Designing a minibinder against a TatD-related deoxyribonuclease

The target is a TatD-related deoxyribonuclease from Pseudomonadota.

Target sequence: MLSETKYVGEIGLDGGQGFKEHWDIQLKVFRHILNSVNRAGGKIMTIHSRGSASAVLDEIENIDGVAILHWFTGTPKQLERAIDLGCWFSVGPAMLDTIKGKALVLKIPKSRILTETDGPFAKFRNDPLMPWDSGIAEKQLAALWGISQMEVNAQLVDNFKVLCTS

Starting binder sequence: MLSYEILRIDTEAEKDPDGDYQLFASAELKDKEGNLPLFVVSRTDSGGRPDTILAIPPPGISKEDAEEVEEILQDRMDEELRRQ

A model of the two together, with the target as the first chain:
Amino acid sequence: MLSETKYVGEIGLDGGQGFKEHWDIQLKVFRHILNSVNRAGGKIMTIHSRGSASAVLDEIENIDGVAILHWFTGTPKQLERAIDLGCWFSVGPAMLDTIKGKALVLKIPKSRILTETDGPFAKFRNDPLMPWDSGIAEKQLAALWGISQMEVNAQLVDNFKVLCTS
Amino acid sequence: MLSYEILRIDTEAEKDPDGDYQLFASAELKDKEGNLPLFVVSRTDSGGRPDTILAIPPPGISKEDAEEVEEILQDRMDEELRRQ
């Protein structure tokens, strides 16, 4: 199955309330998937890491593939580590509405940012409400980066092209 | 003299698993042309003291204005921390 698809996700660890009681099972499943990704090579993964940034980064540190961190909520130090590991980041309106989210996004290289409406995220979406937020994140990024929405779109298209040819 | 009008300041604080405080602040500014750039600061406090500070001023702000806005935002972070 993994040998037939380039994109894997969404996977990861959730340390939030109501989910951390299942931590051992989550970790076992996450490691199993990561082992399969390593065997196949060349996979692109979408990964959640709520309340679990260090643990996720530990597990993906040597992965043979590309990790896209969905709605990263770790500390600035954990973000620096994720950037140094070569991670990509998917962002959405909810993340960009917070002061923390703005601070983290401004630190991420623009060339490694994706929105939830771009790239592999579009393949896994069944939410009929998602069309309304495709331009919201782009407007938010334009304001944050101090550039036009057209320039944001060009950056995101380029990012997706780079991701797809890696 | 500050070349921007500060329209709004927002702050956030959270305690991380290591027991440090992560602090965030933003200032919505208004320049003379009516643009609304954003100034963001993040700070980590360890042992009750600031340890790491990252300021992200809007493009084109003067060094003097950036230092003044950052100081204001850090003062507001101190206030936010006292509410924790």

All structures and binding effects described here are predicted by computer, and none has been measured in a laboratory.

1. Q: What does L54->D, in the binder's fourth strand, do to the starting design? A: It is predicted to be very helpful. Leucine merely rests against the target's K107, whereas aspartate forms a salt bridge with it, and the binder's F24 gains a contact with target P76. The new negative charge lies near the target's acidic E80, but pairing with the lysine seems to outweigh any repulsion. This mutant becomes the current lead.

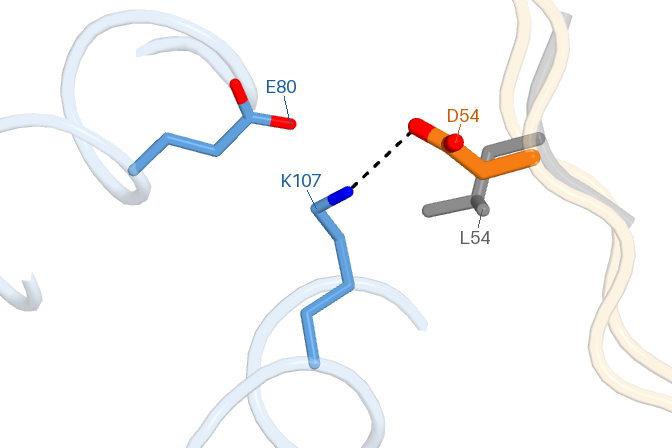
Close-up of L54->D, with the old side chain in gray, the new one in orange, and target residues E80 and K107 in blue. Throughout, dashed lines are the polar contacts of just the one model drawn; the text follows the consensus of the predictions, so the two can differ.

2. Q: How does D54->G, at the same position, compare with the current lead? A: This mutation is predicted to be very harmful. Glycine has no side chain to reach the target's K107, so the salt bridge disappears and no lasting contact replaces it. Relief from the like charge of target E80 appears to be poor compensation. D54 stays.

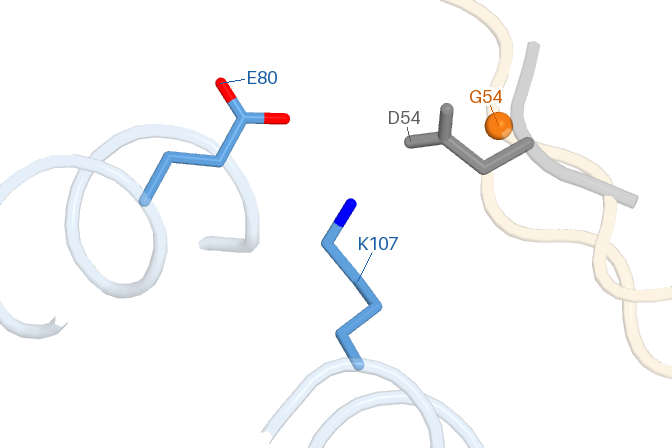
D54->G, shown with target residues E80 and K107.

3. Q: What happens with S26->F, in the binder's second strand? A: The change is predicted to be harmful. Serine only grazes the target's I99, while phenylalanine lies against both I99 and K102. Those added contacts do not explain the setback, though the ring may be too bulky for this spot. The current lead keeps S26.

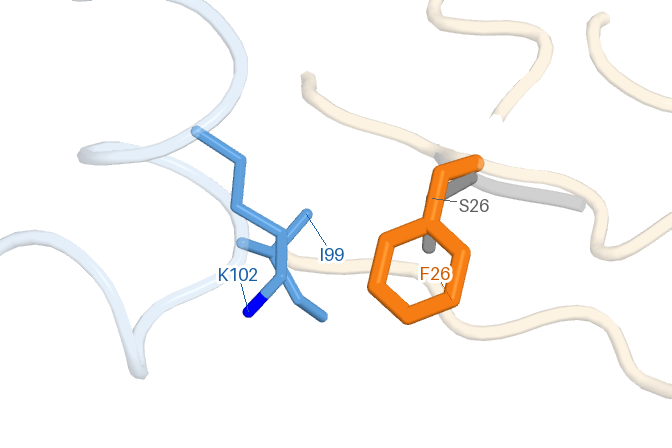
S26->F beside I99 and K102 of the target.

4. Q: What is the effect of E14->D, in the binder's first strand? A: It is predicted to be harmless, with no clear gain. Glutamate both leans on the target's K100 and forms a salt bridge with it. Aspartate, one carbon shorter, keeps only the salt bridge, and the binder's P37 picks up a contact with target G146. The charge pair may therefore matter more than chain length. E14 is retained.

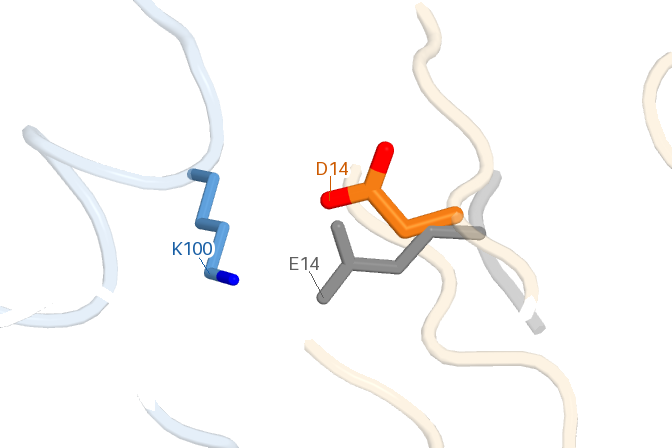
E14->D next to target residue K100.

5. Q: How does the design respond to Q22->L, in its second strand? A: The swap is predicted to be neutral. Leucine sits against the target's T75 just as glutamine does, and the binder's E12 adds a contact with target T98. Since a nonpolar side chain of similar size serves about as well, the amide is probably dispensable. The mutation is not carried forward.

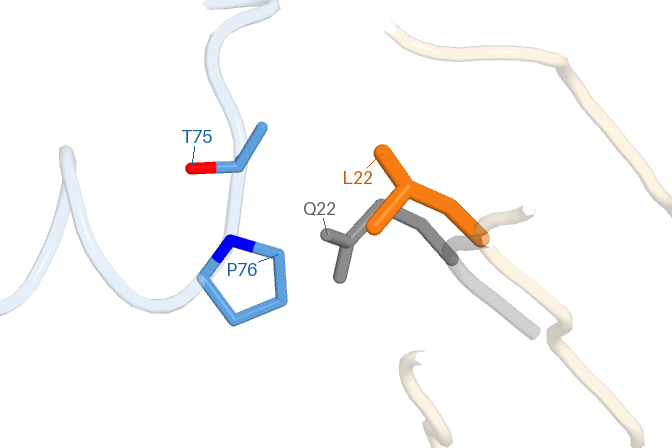
Q22->L, with target residues T75 and P76.

6. Q: What follows from L38->E, in a binder loop? A: A harmful effect is predicted. Leucine lies along the target's K102, and glutamate keeps that contact while adding a salt bridge. Lysine has a long hydrocarbon stem, which leucine may cover better, and a charged group pays a price for shedding water. A nearby lysine is apparently not reason enough for an acid. L38 remains.

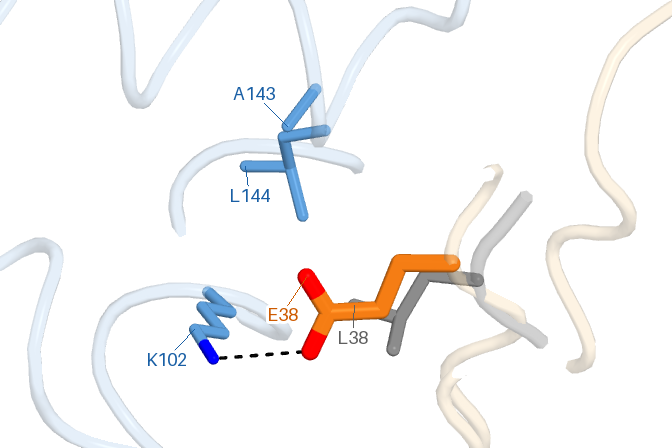
L38->E among target residues K102, A143 and L144.

7. Q: What does E12->P do in the binder's first strand? A: It is predicted to be severely harmful. Glutamate rests on the target's I99 and hydrogen bonds to the backbone of target K100, while proline holds no consistent contact with the target. Proline also lacks a backbone NH and fits most strands poorly, so it may disturb the binder's sheet as well. The current lead keeps E12.

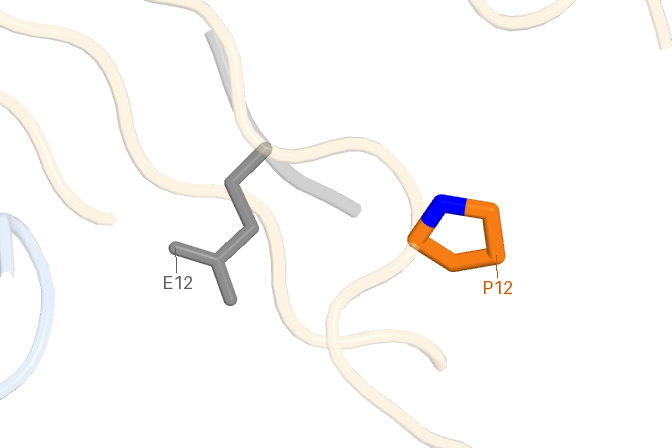
E12->P, with the old binder superimposed on the new pose.

8. Q: How does F24->I, in the binder's second strand, fare? A: This mutant is predicted to be very harmful. The phenylalanine ring nestles among the target's P76, I99, K100 and A103. With isoleucine, the binder cannot be placed reliably on the target, so its new contacts are unknown. A shorter, branched side chain probably cannot span the surface that the flat ring covers. F24 stays.

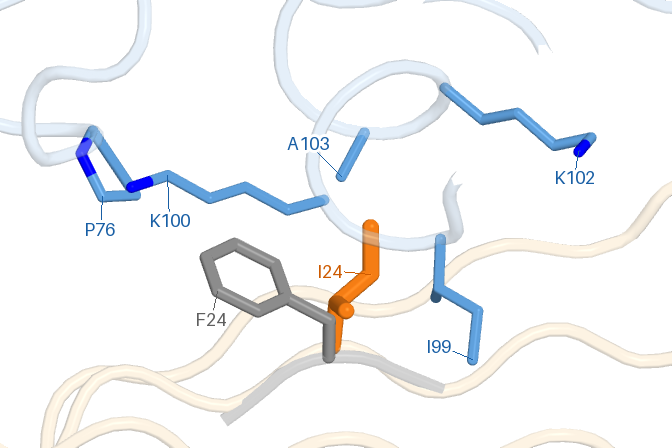
F24->I laid onto the earlier design's pose, with target residues P76, I99, K100, K102 and A103.

9. Q: What comes of Q22->T, in the same binder strand? A: Threonine is predicted to be harmful here. It touches the target's P76 in place of T75, the partner of glutamine. Leucine keeps T75 and is tolerated, which suggests that threonine, shorter and branched close to the backbone, has the wrong reach or shape. Q22 is kept.

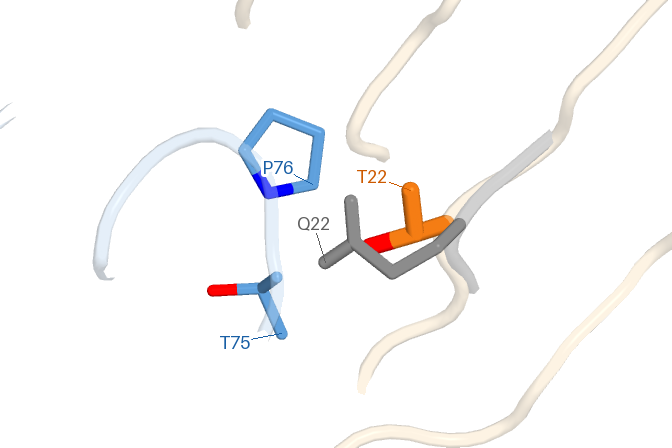
Q22->T near T75 and P76 of the target.

10. Q: What is the result of F24->L, also in the binder's second strand? A: It is predicted to be strongly harmful. The binder shifts, and leucine meets the target's K102 and L106 instead of the ring's partners P76, I99, K100 and A103. Binder D10 loses target I99, binder E12 trades its hydrogen bond to target K100 for a salt bridge with K102, and binder E14 moves from target K100 to I99, hydrogen bonding to its backbone. With both leucine and isoleucine faring badly, the ring's size and shape seem to hold the interface in register. F24 remains.

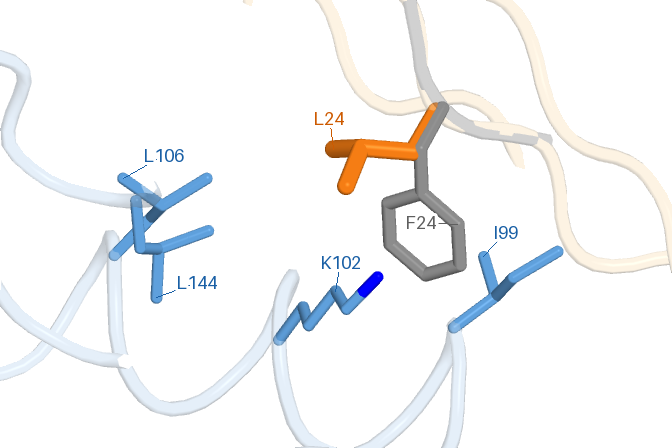
F24->L with target residues I99, K102, L106 and L144, the old binder overlaid on the new pose.

11. Q: How does D54->N, in the binder's fourth strand, affect the design? A: The prediction is that it is very harmful. Asparagine is nearly the same size as aspartate but uncharged, and it only brushes the target's K107 where aspartate makes a salt bridge. Together with the leucine and glycine results, this points to the negative charge as the useful feature, even with target E80 nearby. D54 stays.

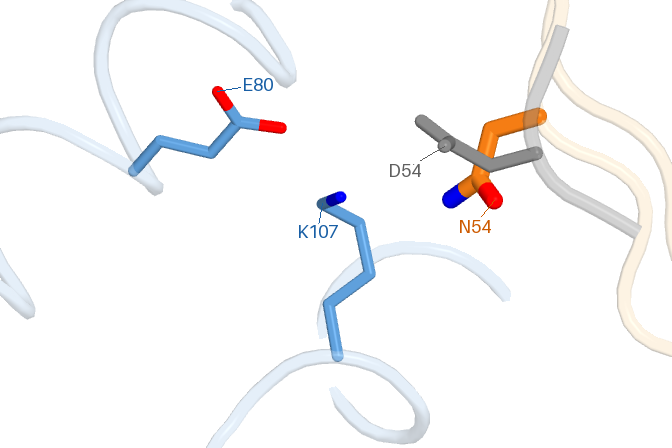
D54->N alongside target residues E80 and K107.

12. Q: What happens with T11->Y, in the binder's first strand? A: It is predicted to be harmless, leaving the design about level with the current lead. Threonine and tyrosine alike make only glancing contact with the target's I99. The much larger side chain finds no new partner, so this position seems peripheral to the interface. T11 is retained.

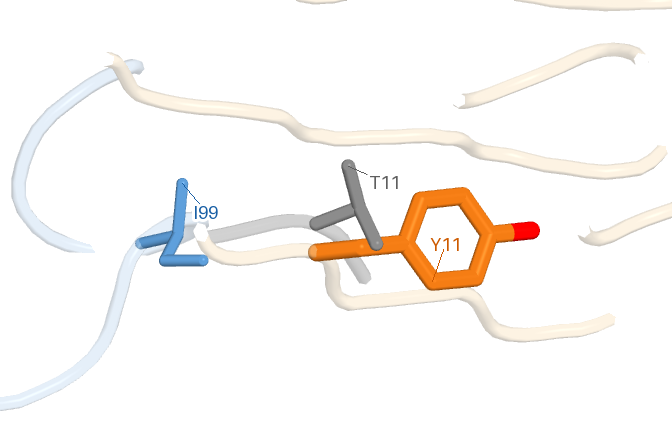
T11->Y, shown with target residue I99.

13. Q: What does P17->E, in a binder loop, do? A: This mutation is predicted to be helpful. Proline has no sustained contact with the target, whereas glutamate lightly skims target G51, A53, S54 and Q78. The binder's P37 also comes against target G146. Such faint contacts do not fully explain the gain, though a flexible polar residue may suit this partly polar patch, or removing proline may relax the loop. The mutant, carrying D54 and E17, becomes the current lead.

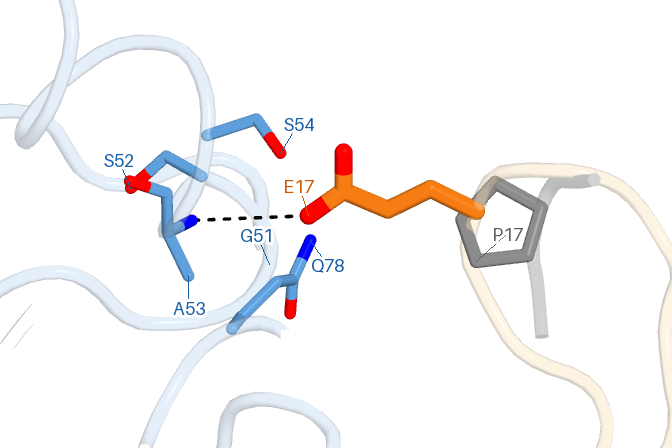
P17->E with target residues G51, S52, A53, S54 and Q78.

14. Q: How does E17->Y, in the same loop, compare with the current lead? A: It is predicted to be harmful. Tyrosine gives up the light contacts of glutamate and settles against the target's W23. The binder shifts, and its P37 loses target G146. Pairing aromatic rings is often favorable, but here it may draw the binder away from a better placement. E17 stays.

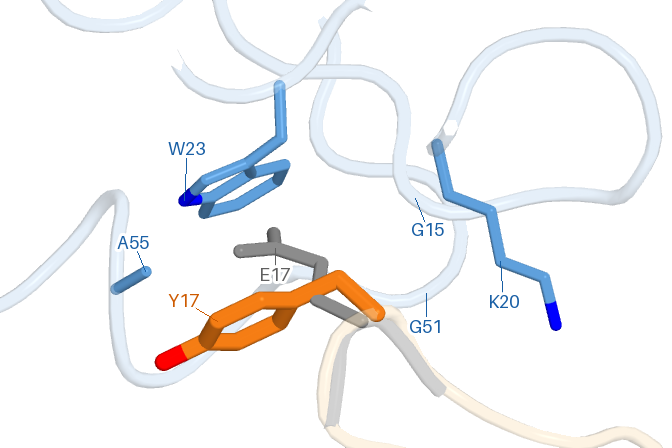
E17->Y with target residues G15, K20, W23, G51 and A55, the old binder overlaid on the new pose.

15. Q: What is the effect of V40->I, in the binder's third strand? A: The predicted effect is neutral. Valine touches the target's A103 and L106, while isoleucine touches K102 and A103. Elsewhere, binder S26 closes in on target I99, and binder P37 parts from target G146. The exchanges seem to balance, suggesting room for either branched hydrophobic residue. The current lead keeps V40.

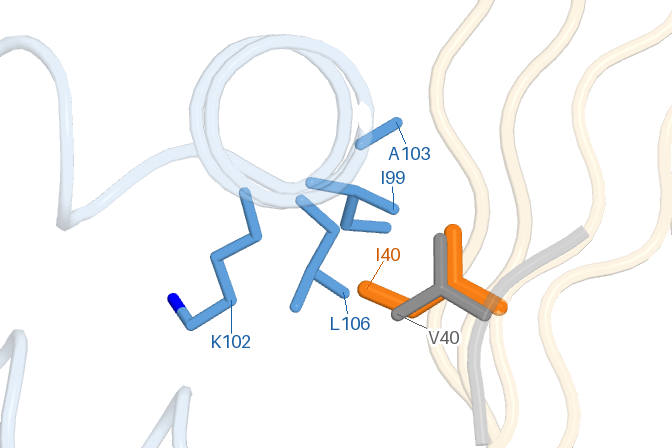
V40->I among target residues I99, K102, A103 and L106.

16. Q: How does Q22->W, in the binder's second strand, fare? A: Tryptophan is predicted to be very harmful. It keeps glutamine's contact with the target's T75 and adds G74 and K100, but its neighbors rearrange. Binder D16 loses target T75, and target P76 meets binder T44 instead of F24. Binder D54 also moves away from the like charge of target E80. The large ring probably crowds a site better fitted to glutamine or leucine. Q22 remains.

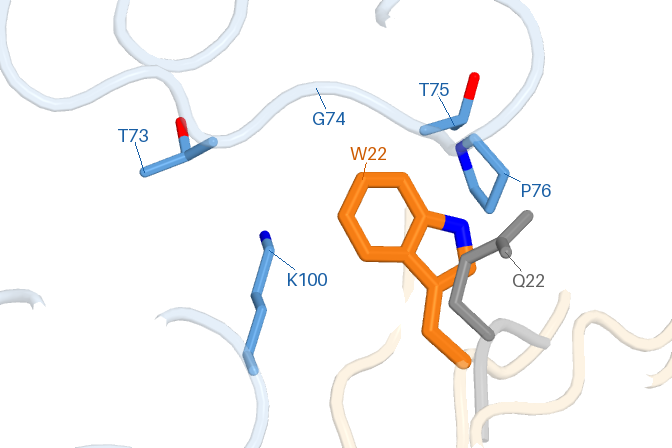
Q22->W with target residues T73, G74, T75, P76 and K100.

17. Q: What follows from E17->W, in a binder loop? A: A harmful outcome is predicted. In place of glutamate's faint contacts, tryptophan presses against the target's W23 and S52, and its backbone hydrogen bonds to that of target G51. The binder, however, takes a different pose. As with tyrosine, closer local contact seems to come at the expense of the overall fit. E17 is kept.

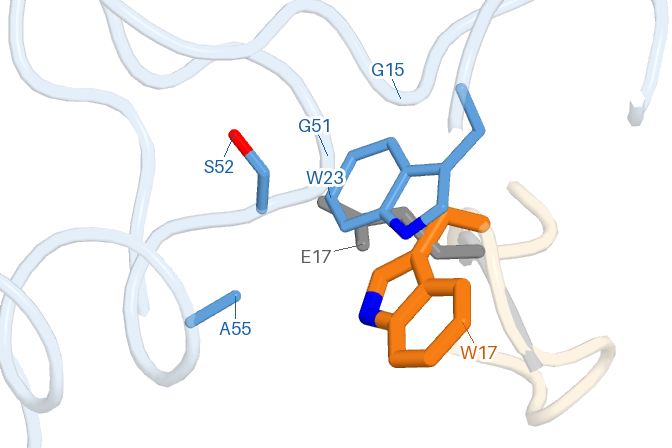
E17->W with target residues G15, W23, G51, S52 and A55, the old binder superimposed on the new pose.

18. Q: What does L38->Y do in another binder loop? A: It is predicted to be harmful. Tyrosine keeps leucine's contact with the target's K102 and extends to A143 and L144. Meanwhile, binder E12 loses a hydrogen bond to the backbone of target I99, and binder D16 and P37 lose target T75 and G146, respectively. Making room for the ring may loosen the interface elsewhere. L38 stays.

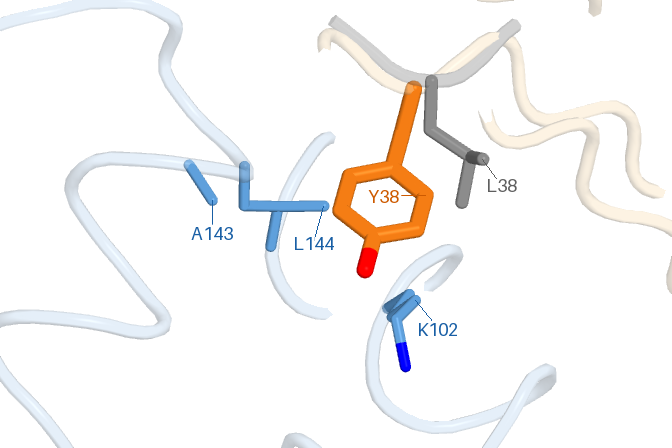
L38->Y beside target residues K102, A143 and L144.

The best design overall is mutant 13, which carries L54->D + P17->E. It is predicted to be far better than the starting binder, and its interface is modelled with confidence.

Final binder sequence: MLSYEILRIDTEAEKDEDGDYQLFASAELKDKEGNLPLFVVSRTDSGGRPDTIDAIPPPGISKEDAEEVEEILQDRMDEELRRQ

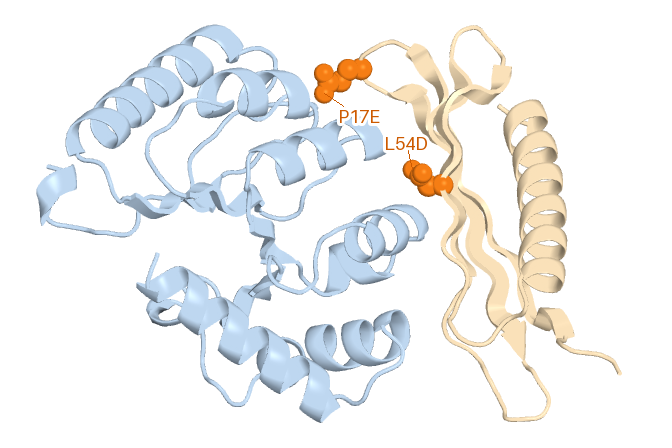
The whole final complex, with the target in pale blue, the binder in pale orange, and the side chains from L54->D + P17->E as orange spheres.

Against this target, the predictions favor a binder sheet with a hydrophobic center and well-placed acids around it. The binder's F24 appears to anchor that center against target P76, I99, K100 and A103, and neither leucine nor isoleucine replaces its ring. Binder L38, V40 and I56 cover target K102, A103 and L106. Leucine is preferred at position 38, valine or isoleucine serves at 40, and 56 is untested.

Among the binder's polar positions, the predictions most clearly favor aspartate at 54, facing target K107. They also support glutamate or aspartate at 14 for target K100, and glutamate at loop position 17. Binder E12 hydrogen bonds to the target's backbone at I99 and K100 and looks worth keeping, although proline is the only alternative tried. Binder position 22 does best with a medium-sized side chain, glutamine or leucine, that reaches target T75.

The predictions disfavor removing the charge at binder position 54, and placing proline at 12, threonine at 22 or glutamate at 38. They also disfavor the large aromatic residues tried at 17, 22, 26 and 38, each of which makes new contacts yet gives a poorer design. An added contact seems worth little unless it suits its partner and leaves the rest of the interface in place.